Engineer: The target is a Flavobacteriaceae sulfotransferase.

Target sequence: MFLNKIKKPEPHNIAFIFGCARGGTTWLWSLLESHEQVKPFLLQKKSNTNNVYETSESGIYFRKPKQAAKEIKKFARRFPNNLIIEKTPFHTLIHKKIITDFPKSSNIIILRHPIAIVNSILMSEMRVFKNFDIDSSISLVKEYYKNLIELCDNKNTAHIVRYEDLLSNTEKNLNSLFIKFNLDLSTTNKIIDENFKKSKIGISGVFRKGEAKSYLNELENDRIIYLENNLNEEILFFNSWN

Starting binder: MLEKLKSIFSQVEDVDSPELDKLALEIGTRYFAILNLPISDEQKQEKIEKLLEEAEEIVKKVKKENGIPDTSN

A model of the two together, with the target as the first chain:
């Protein structure tokens, strides 16, 4: 055996979850992570006391830029009978690099109504959004939607779901996703029930509201008109997935 | 500027540090937030330079704590 390098096969069991910050990525991640056949890729380990992850995001393309692809592939090869998920919203903004690194991944896109995202940012108590106003929120949503439009047409995109549809009919939409990834359907209702319990007691701390159109009650009408005018292209795209 | 920030963290990719993992995620999130502020490119660059300085200080501290020589010239 005199081969000096052996190329490892590309893992097929990787799904990146792409979506806007405040776009439902954490909720989708938590639903998927609760499935026995799914393992999240993270840099942090679960808490031994609570059996809960401290974050849903790896950030690996920032933390280990030279080793990111290698580390994820190593993890996926270690667990070949699991679906490996990675979710970090700003990885959406570098999706071309990720798709180049993972030509065999089967990615998941979550879309949320652009105005709902802006409202979530404006109502957020997260430190990163503390200085965001309506115009910076619009800018962020437009940047994400530019990338999400490209991703929705990508050959590696296996599934596209709207946050609002997942919210209004969680079982149906989650089952569609599980079928796409050949995941067992018998635990869907248990996953939904446990996720609902976590949300009510605030264990994750990332859920603010689960209402599809809460922005209609939280924003003044002149702000809604302003947002419609400035996010028209993004709203049209979102609505095309009706 | 993104390449500069990634270059700073690449110096400590092999260090097992939960603190670094959390800070890199926070700094990366702040970087992309700054890009969307409704301010001039010059003001964005100034804010990003302060973020780079913060990242460099943290990485320098971690290198010292782990006996890693400073080779980031």

Analyst: All structures and binding outcomes here are computed, not measured.

Engineer: D16L+P18E+I34V: keep or toss, binding-wise?

Analyst: Keep; predicted binding improves greatly. None of the old residues held a steady contact. Now Glu18, in the binder's second helix, rests against target Tyr53, while Leu16 and Val34 graze target Gln44 and Ser139. The pose shifts, and binder Glu19 gains a salt bridge to target Arg127. No single mutation can take the credit, but together they make the new parent sequence.

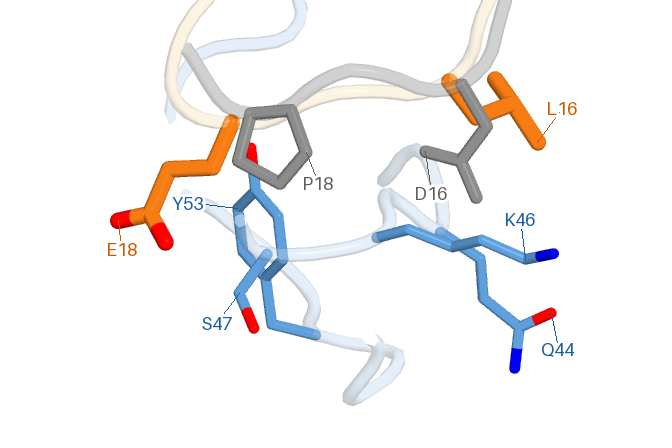
P18E and D16L near target Gln44, Lys46 and Tyr53, with the old binder overlaid on the new pose (old side chains gray, new orange, target blue). The close-ups each come from a single predicted structure, whose polar contacts are dashed; a bond that most other predictions lack is treated as absent in the text.

Engineer: I'm thinking about E13L+L23A+P38R. Worth it?

Analyst: Probably not; binding is predicted to fall sharply. In the parent sequence, Glu13 lies against target Lys64, Pro38 meets target Asp135, and Leu23 skims target Arg127. This design has no reliable pose, so blaming the lost negative charge beside that lysine is only a guess.

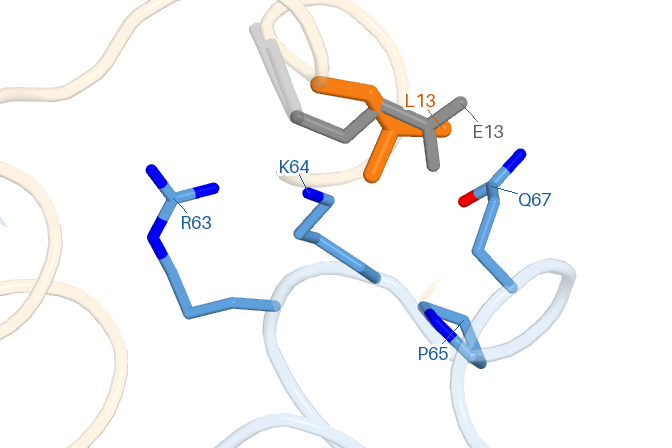
E13L overlaid on the parent pose, near target Arg63 and Lys64.

Engineer: Is binding lower or higher after E18F+A24W+L25W?

Analyst: Neither; it is predicted to be essentially the same. Phe18 keeps target Tyr53 and hydrogen-bonds to target Lys46, backbone to backbone. Trp24 adds contact with target Arg63, and Trp25 with target Met126 and Val128. But binder Leu5 and Phe9 leave target Phe62, perhaps cancelling the gains. The parent sequence stays.

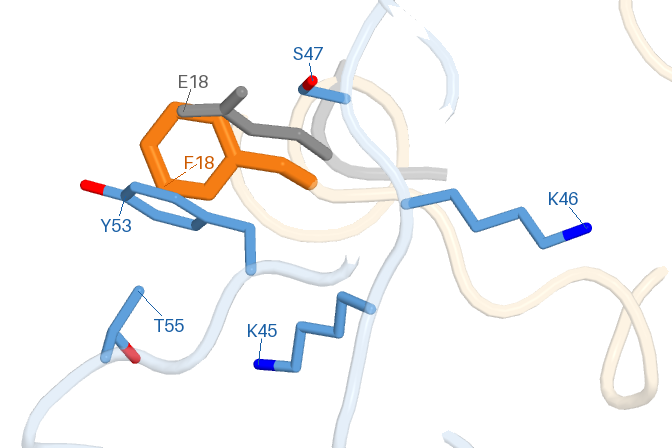
E18F beside target Lys46, Tyr53 and Thr55.

Engineer: True or false: L2F+L23Q+I27V changes binding very little.

Analyst: False; predicted binding improves, making this the parent sequence. Leu2 only brushed target Phe62 and Ile94, whereas Phe2 settles against both and reaches target Phe90. Binder position 23 still skims target Arg127, and 27 still has no steady contact. A larger ring filling that hydrophobic patch is the likely explanation, though it isn't tested alone.

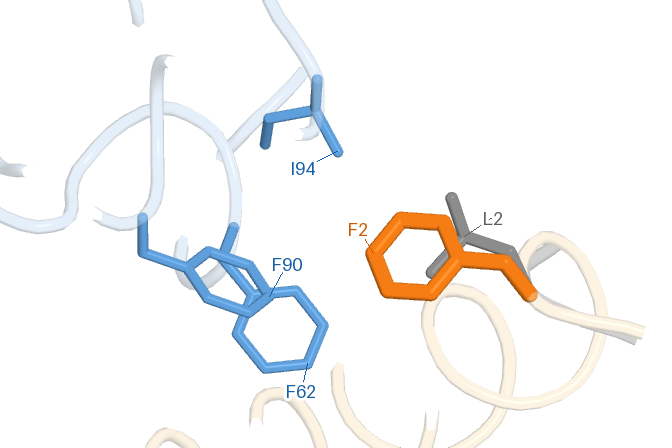
L2F among target Phe62, Phe90 and Ile94.

Engineer: Evaluate E13W+R30K+P38I: better binder, worse, or equivalent?

Analyst: A much worse binder, by prediction. It replaces Glu13 beside target Lys64, Pro38 beside target Asp135, and Arg30, which touched target Phe132 and hydrogen-bonded to the target's Arg127 backbone. No dependable pose emerges to show which loss matters.

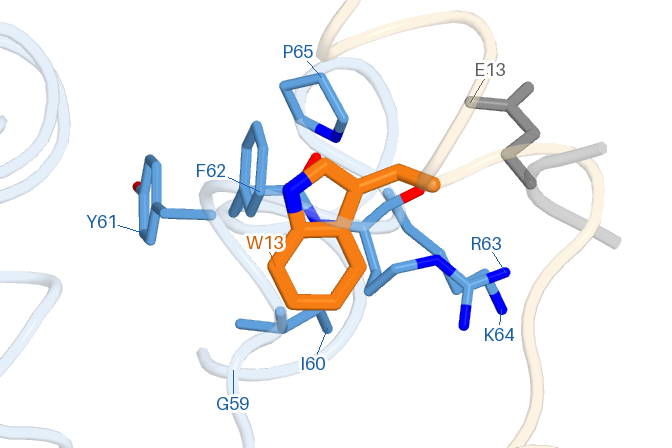
E13W overlaid on the parent pose, near target Phe62, Arg63 and Lys64.

Engineer: Is F9W+L16G+T29V harmful or helpful?

Analyst: Very harmful, the prediction suggests. Phe9 sat on target Phe62, Leu16 on target Lys45 and Lys46, and Thr29 on target Val128 and Leu140. Tryptophan might crowd its site, or glycine loosen the loop, but the binder's placement is too uncertain to tell.

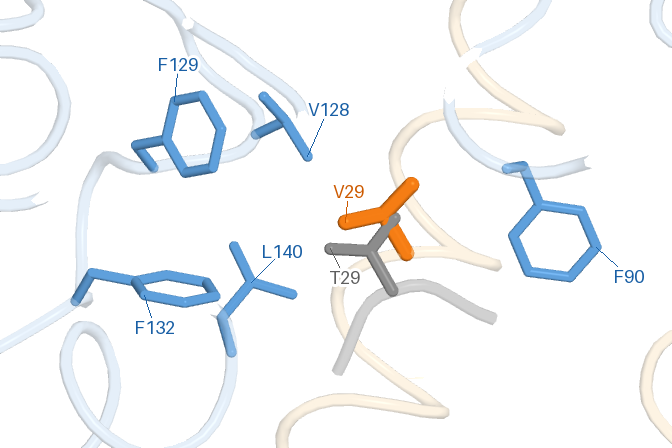
T29V near target Val128 and Leu140.

Engineer: L5Y+L16A+E26Q: keep or toss?

Analyst: Toss; modelled binding worsens. Tyr5 and Ala16 retain their predecessors' partners, but neutral Gln26 loses the salt bridge to target Arg127. Binder Phe2, Lys6 and Phe9 also come off target Phe62. Either loss could contribute.

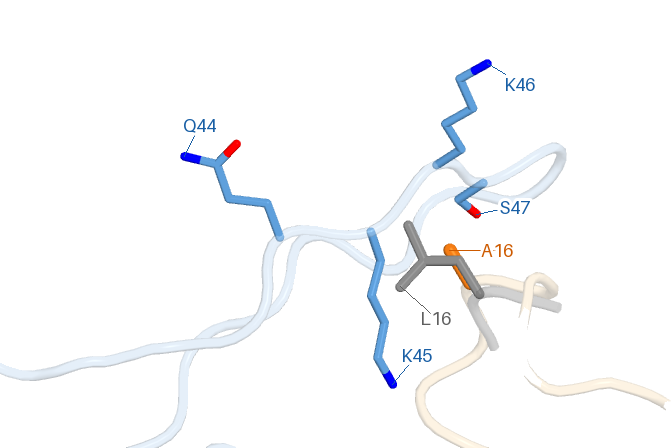
L16A beside target Lys45 and Lys46.

Engineer: Would E18P+T29Y+F32A be worth it?

Analyst: Probably not; binding is expected to fall. Tyr29 reaches more target residues, including Phe129 and Tyr144, but Ala32 gives up a ring that nestled against target Phe90, Leu93 and Ile94. Pro18 loses the backbone hydrogen bond to target Lys46, plausibly because proline has no amide hydrogen.

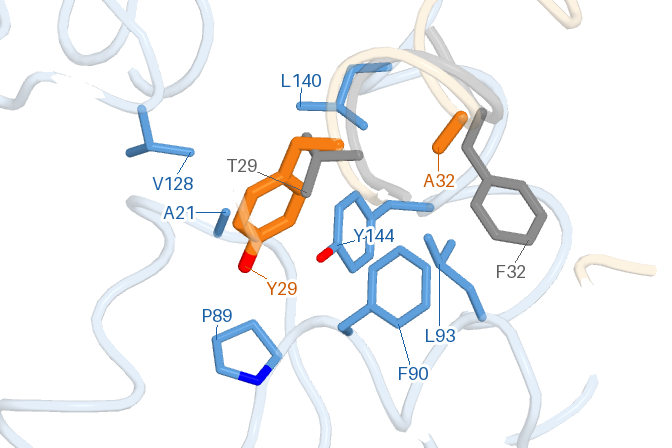
T29Y and F32A near target Phe90, Leu93 and Tyr144.

Engineer: Is binding lower or higher after F2L+L16D+K22E?

Analyst: Neither; the prediction is about level, so the parent sequence stands. Leu2 keeps only a faint touch on target Ile94, while Asp16 and Glu22 form salt bridges with target Lys64 and Arg127. Better charge pairing may offset the lost aromatic packing.

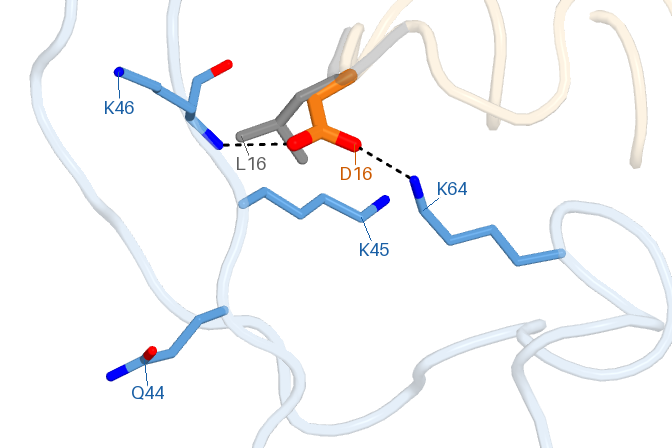
L16D among target Lys45, Lys46 and Lys64.

Engineer: True or false: F2L+L16D+E18P changes binding very little.

Analyst: False; predicted binding deteriorates badly. Leu2 retains only target Phe62, Asp16 has no steady partner, and Pro18 loses target Lys46 and Tyr53. Binder Asp21's salt bridge to target Lys45 also goes. Comparison with the previous design casts suspicion on proline, although K22E is absent too.

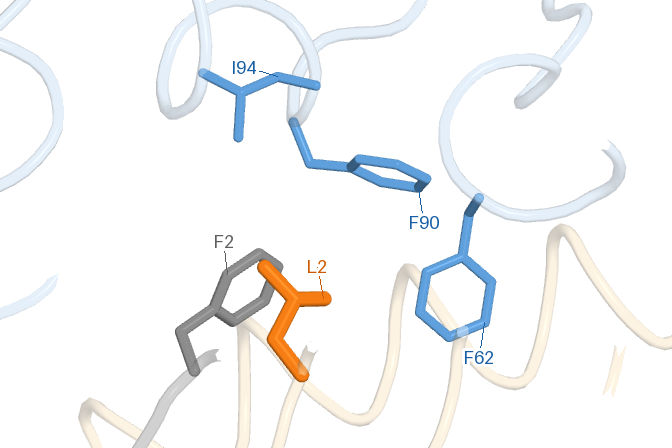
F2L near target Phe62, Phe90 and Ile94.

Engineer: Evaluate E13Q+E19F+F32M: better, worse, or equivalent?

Analyst: Far worse, as modelled. The mutations remove the acids beside target Lys64 and Arg127, plus the ring against target Phe90, Leu93 and Ile94. Charge and shape may both matter, but there is no trustworthy pose to check.

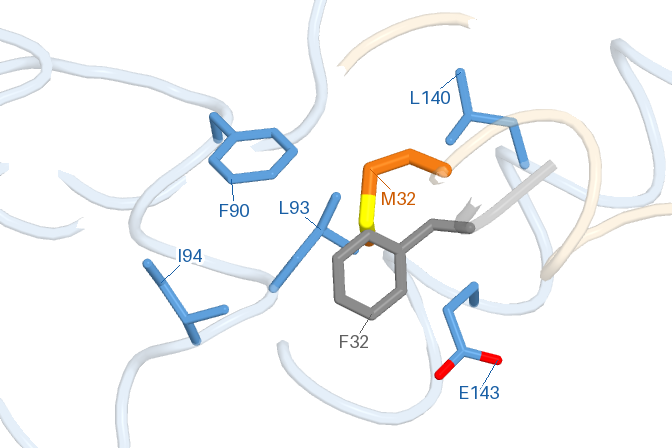
F32M overlaid on the parent pose, near target Phe90, Leu93 and Ile94.

Engineer: Is L16N+A33P+L37I harmful or helpful?

Analyst: Strongly harmful to predicted binding. Asn16 lets go of target Lys45 and Lys46, and binder positions 33 and 37 lose their backbone hydrogen bonds to target Ser139. The pose shifts, possibly because proline distorts the binder's second helix.

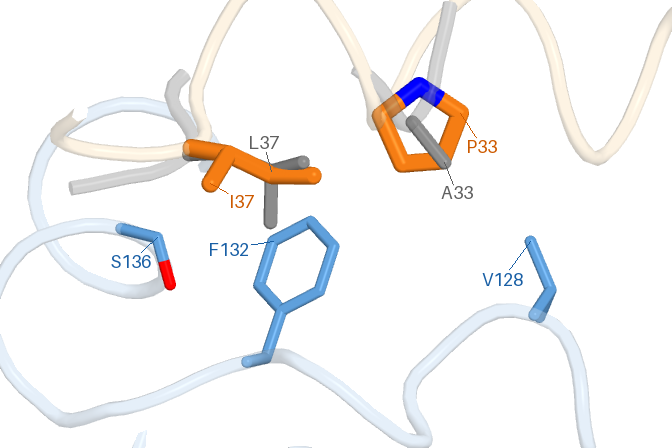
A33P and L37I near target Val128, Phe132 and Ser136, with the old binder overlaid on the new pose.

Engineer: E19Q+D21Y+N36R: keep or toss?

Analyst: Toss; computed binding worsens greatly. Glu19 paired with target Arg127, Asp21 bridged target Lys45 and Arg63, and Asn36 hydrogen-bonded to target Ser139, Glu143 and Lys146. Disrupting these polar links is a plausible cause, though the new contacts can't be assigned.

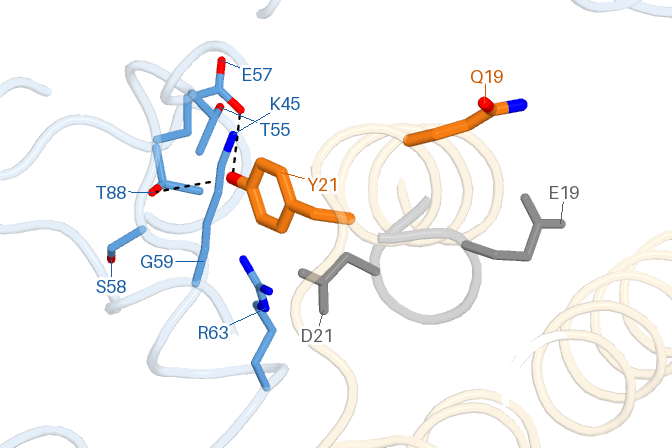
D21Y and E19Q, shown with target Lys45, Glu57 and Arg63.

Engineer: How about E19L+R30Q+V34H? Worth it?

Analyst: Probably not; a steep drop is predicted. Glu19 and Arg30 both held target Arg127, while Val34 hardly reached target Ser139. Leucine cannot form Glu19's salt bridge, but without a credible pose the cause stays open.

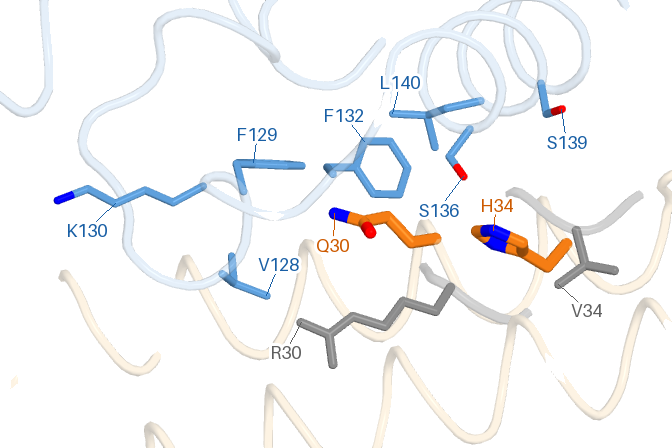
R30Q and V34H near target Phe132 and Ser139.

Engineer: Is binding lower or higher after S17E+E19D+A33S?

Analyst: Neither; little change is expected, and the parent sequence stays. Glu17 remains at the fringe of target Lys46 and Tyr53, Asp19 preserves the salt bridge to target Arg127, and Ser33 keeps target Phe132 and Ser139. Either acid seems to serve at binder position 19.

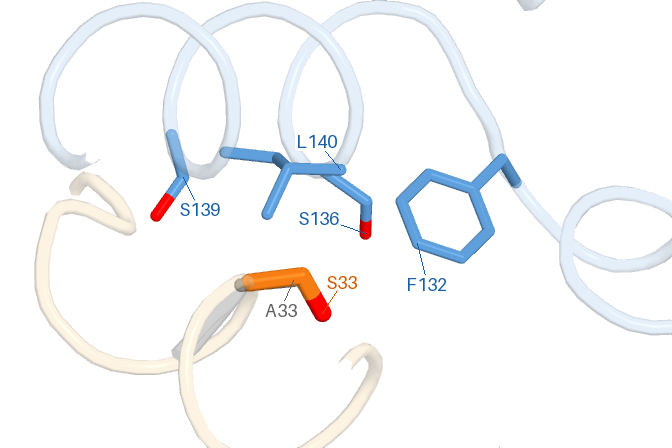
A33S beside target Phe132 and Ser139.

Engineer: Which design is best overall?

Analyst: The one carrying L2F+D16L+P18E+L23Q+I27V+I34V, predicted to bind far better than the start, with a confidently modelled interface: MFEKLKSIFSQVEDVLSEELDKQALEVGTRYFAVLNLPISDEQKQEKIEKLLEEAEEIVKKVKKENGIPDTSN

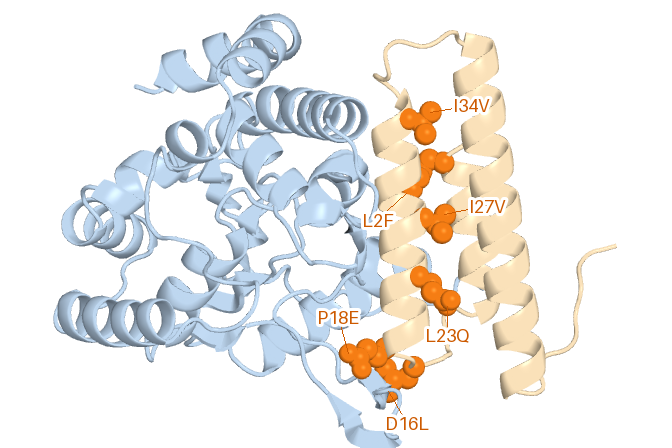
The whole complex, target pale blue and binder pale orange, with mutated side chains as orange spheres.

Engineer: What does this target want from a binder?

Analyst: The predictions favor hydrophobic packing flanked by acids, though grouped mutations leave individual roles inferred. Binder Phe2, Leu5, Phe9 and Phe32 cover the target patch of Phe62, Phe90, Leu93 and Ile94. Acids at binder positions 19 and 26 pair with target Arg127, Asp21 with target Lys45 and Arg63, and Glu13 lies beside target Lys64. Binder Asn36 supplies hydrogen bonds around target Ser139, with a small alanine or serine fitting nearby at 33.

They disfavor proline at binder positions 18 and 33, removing those acids, and replacing the ring at 32. Extra bulk can add contacts without improving predicted binding, so check that the binder's first helix stays on target Phe62.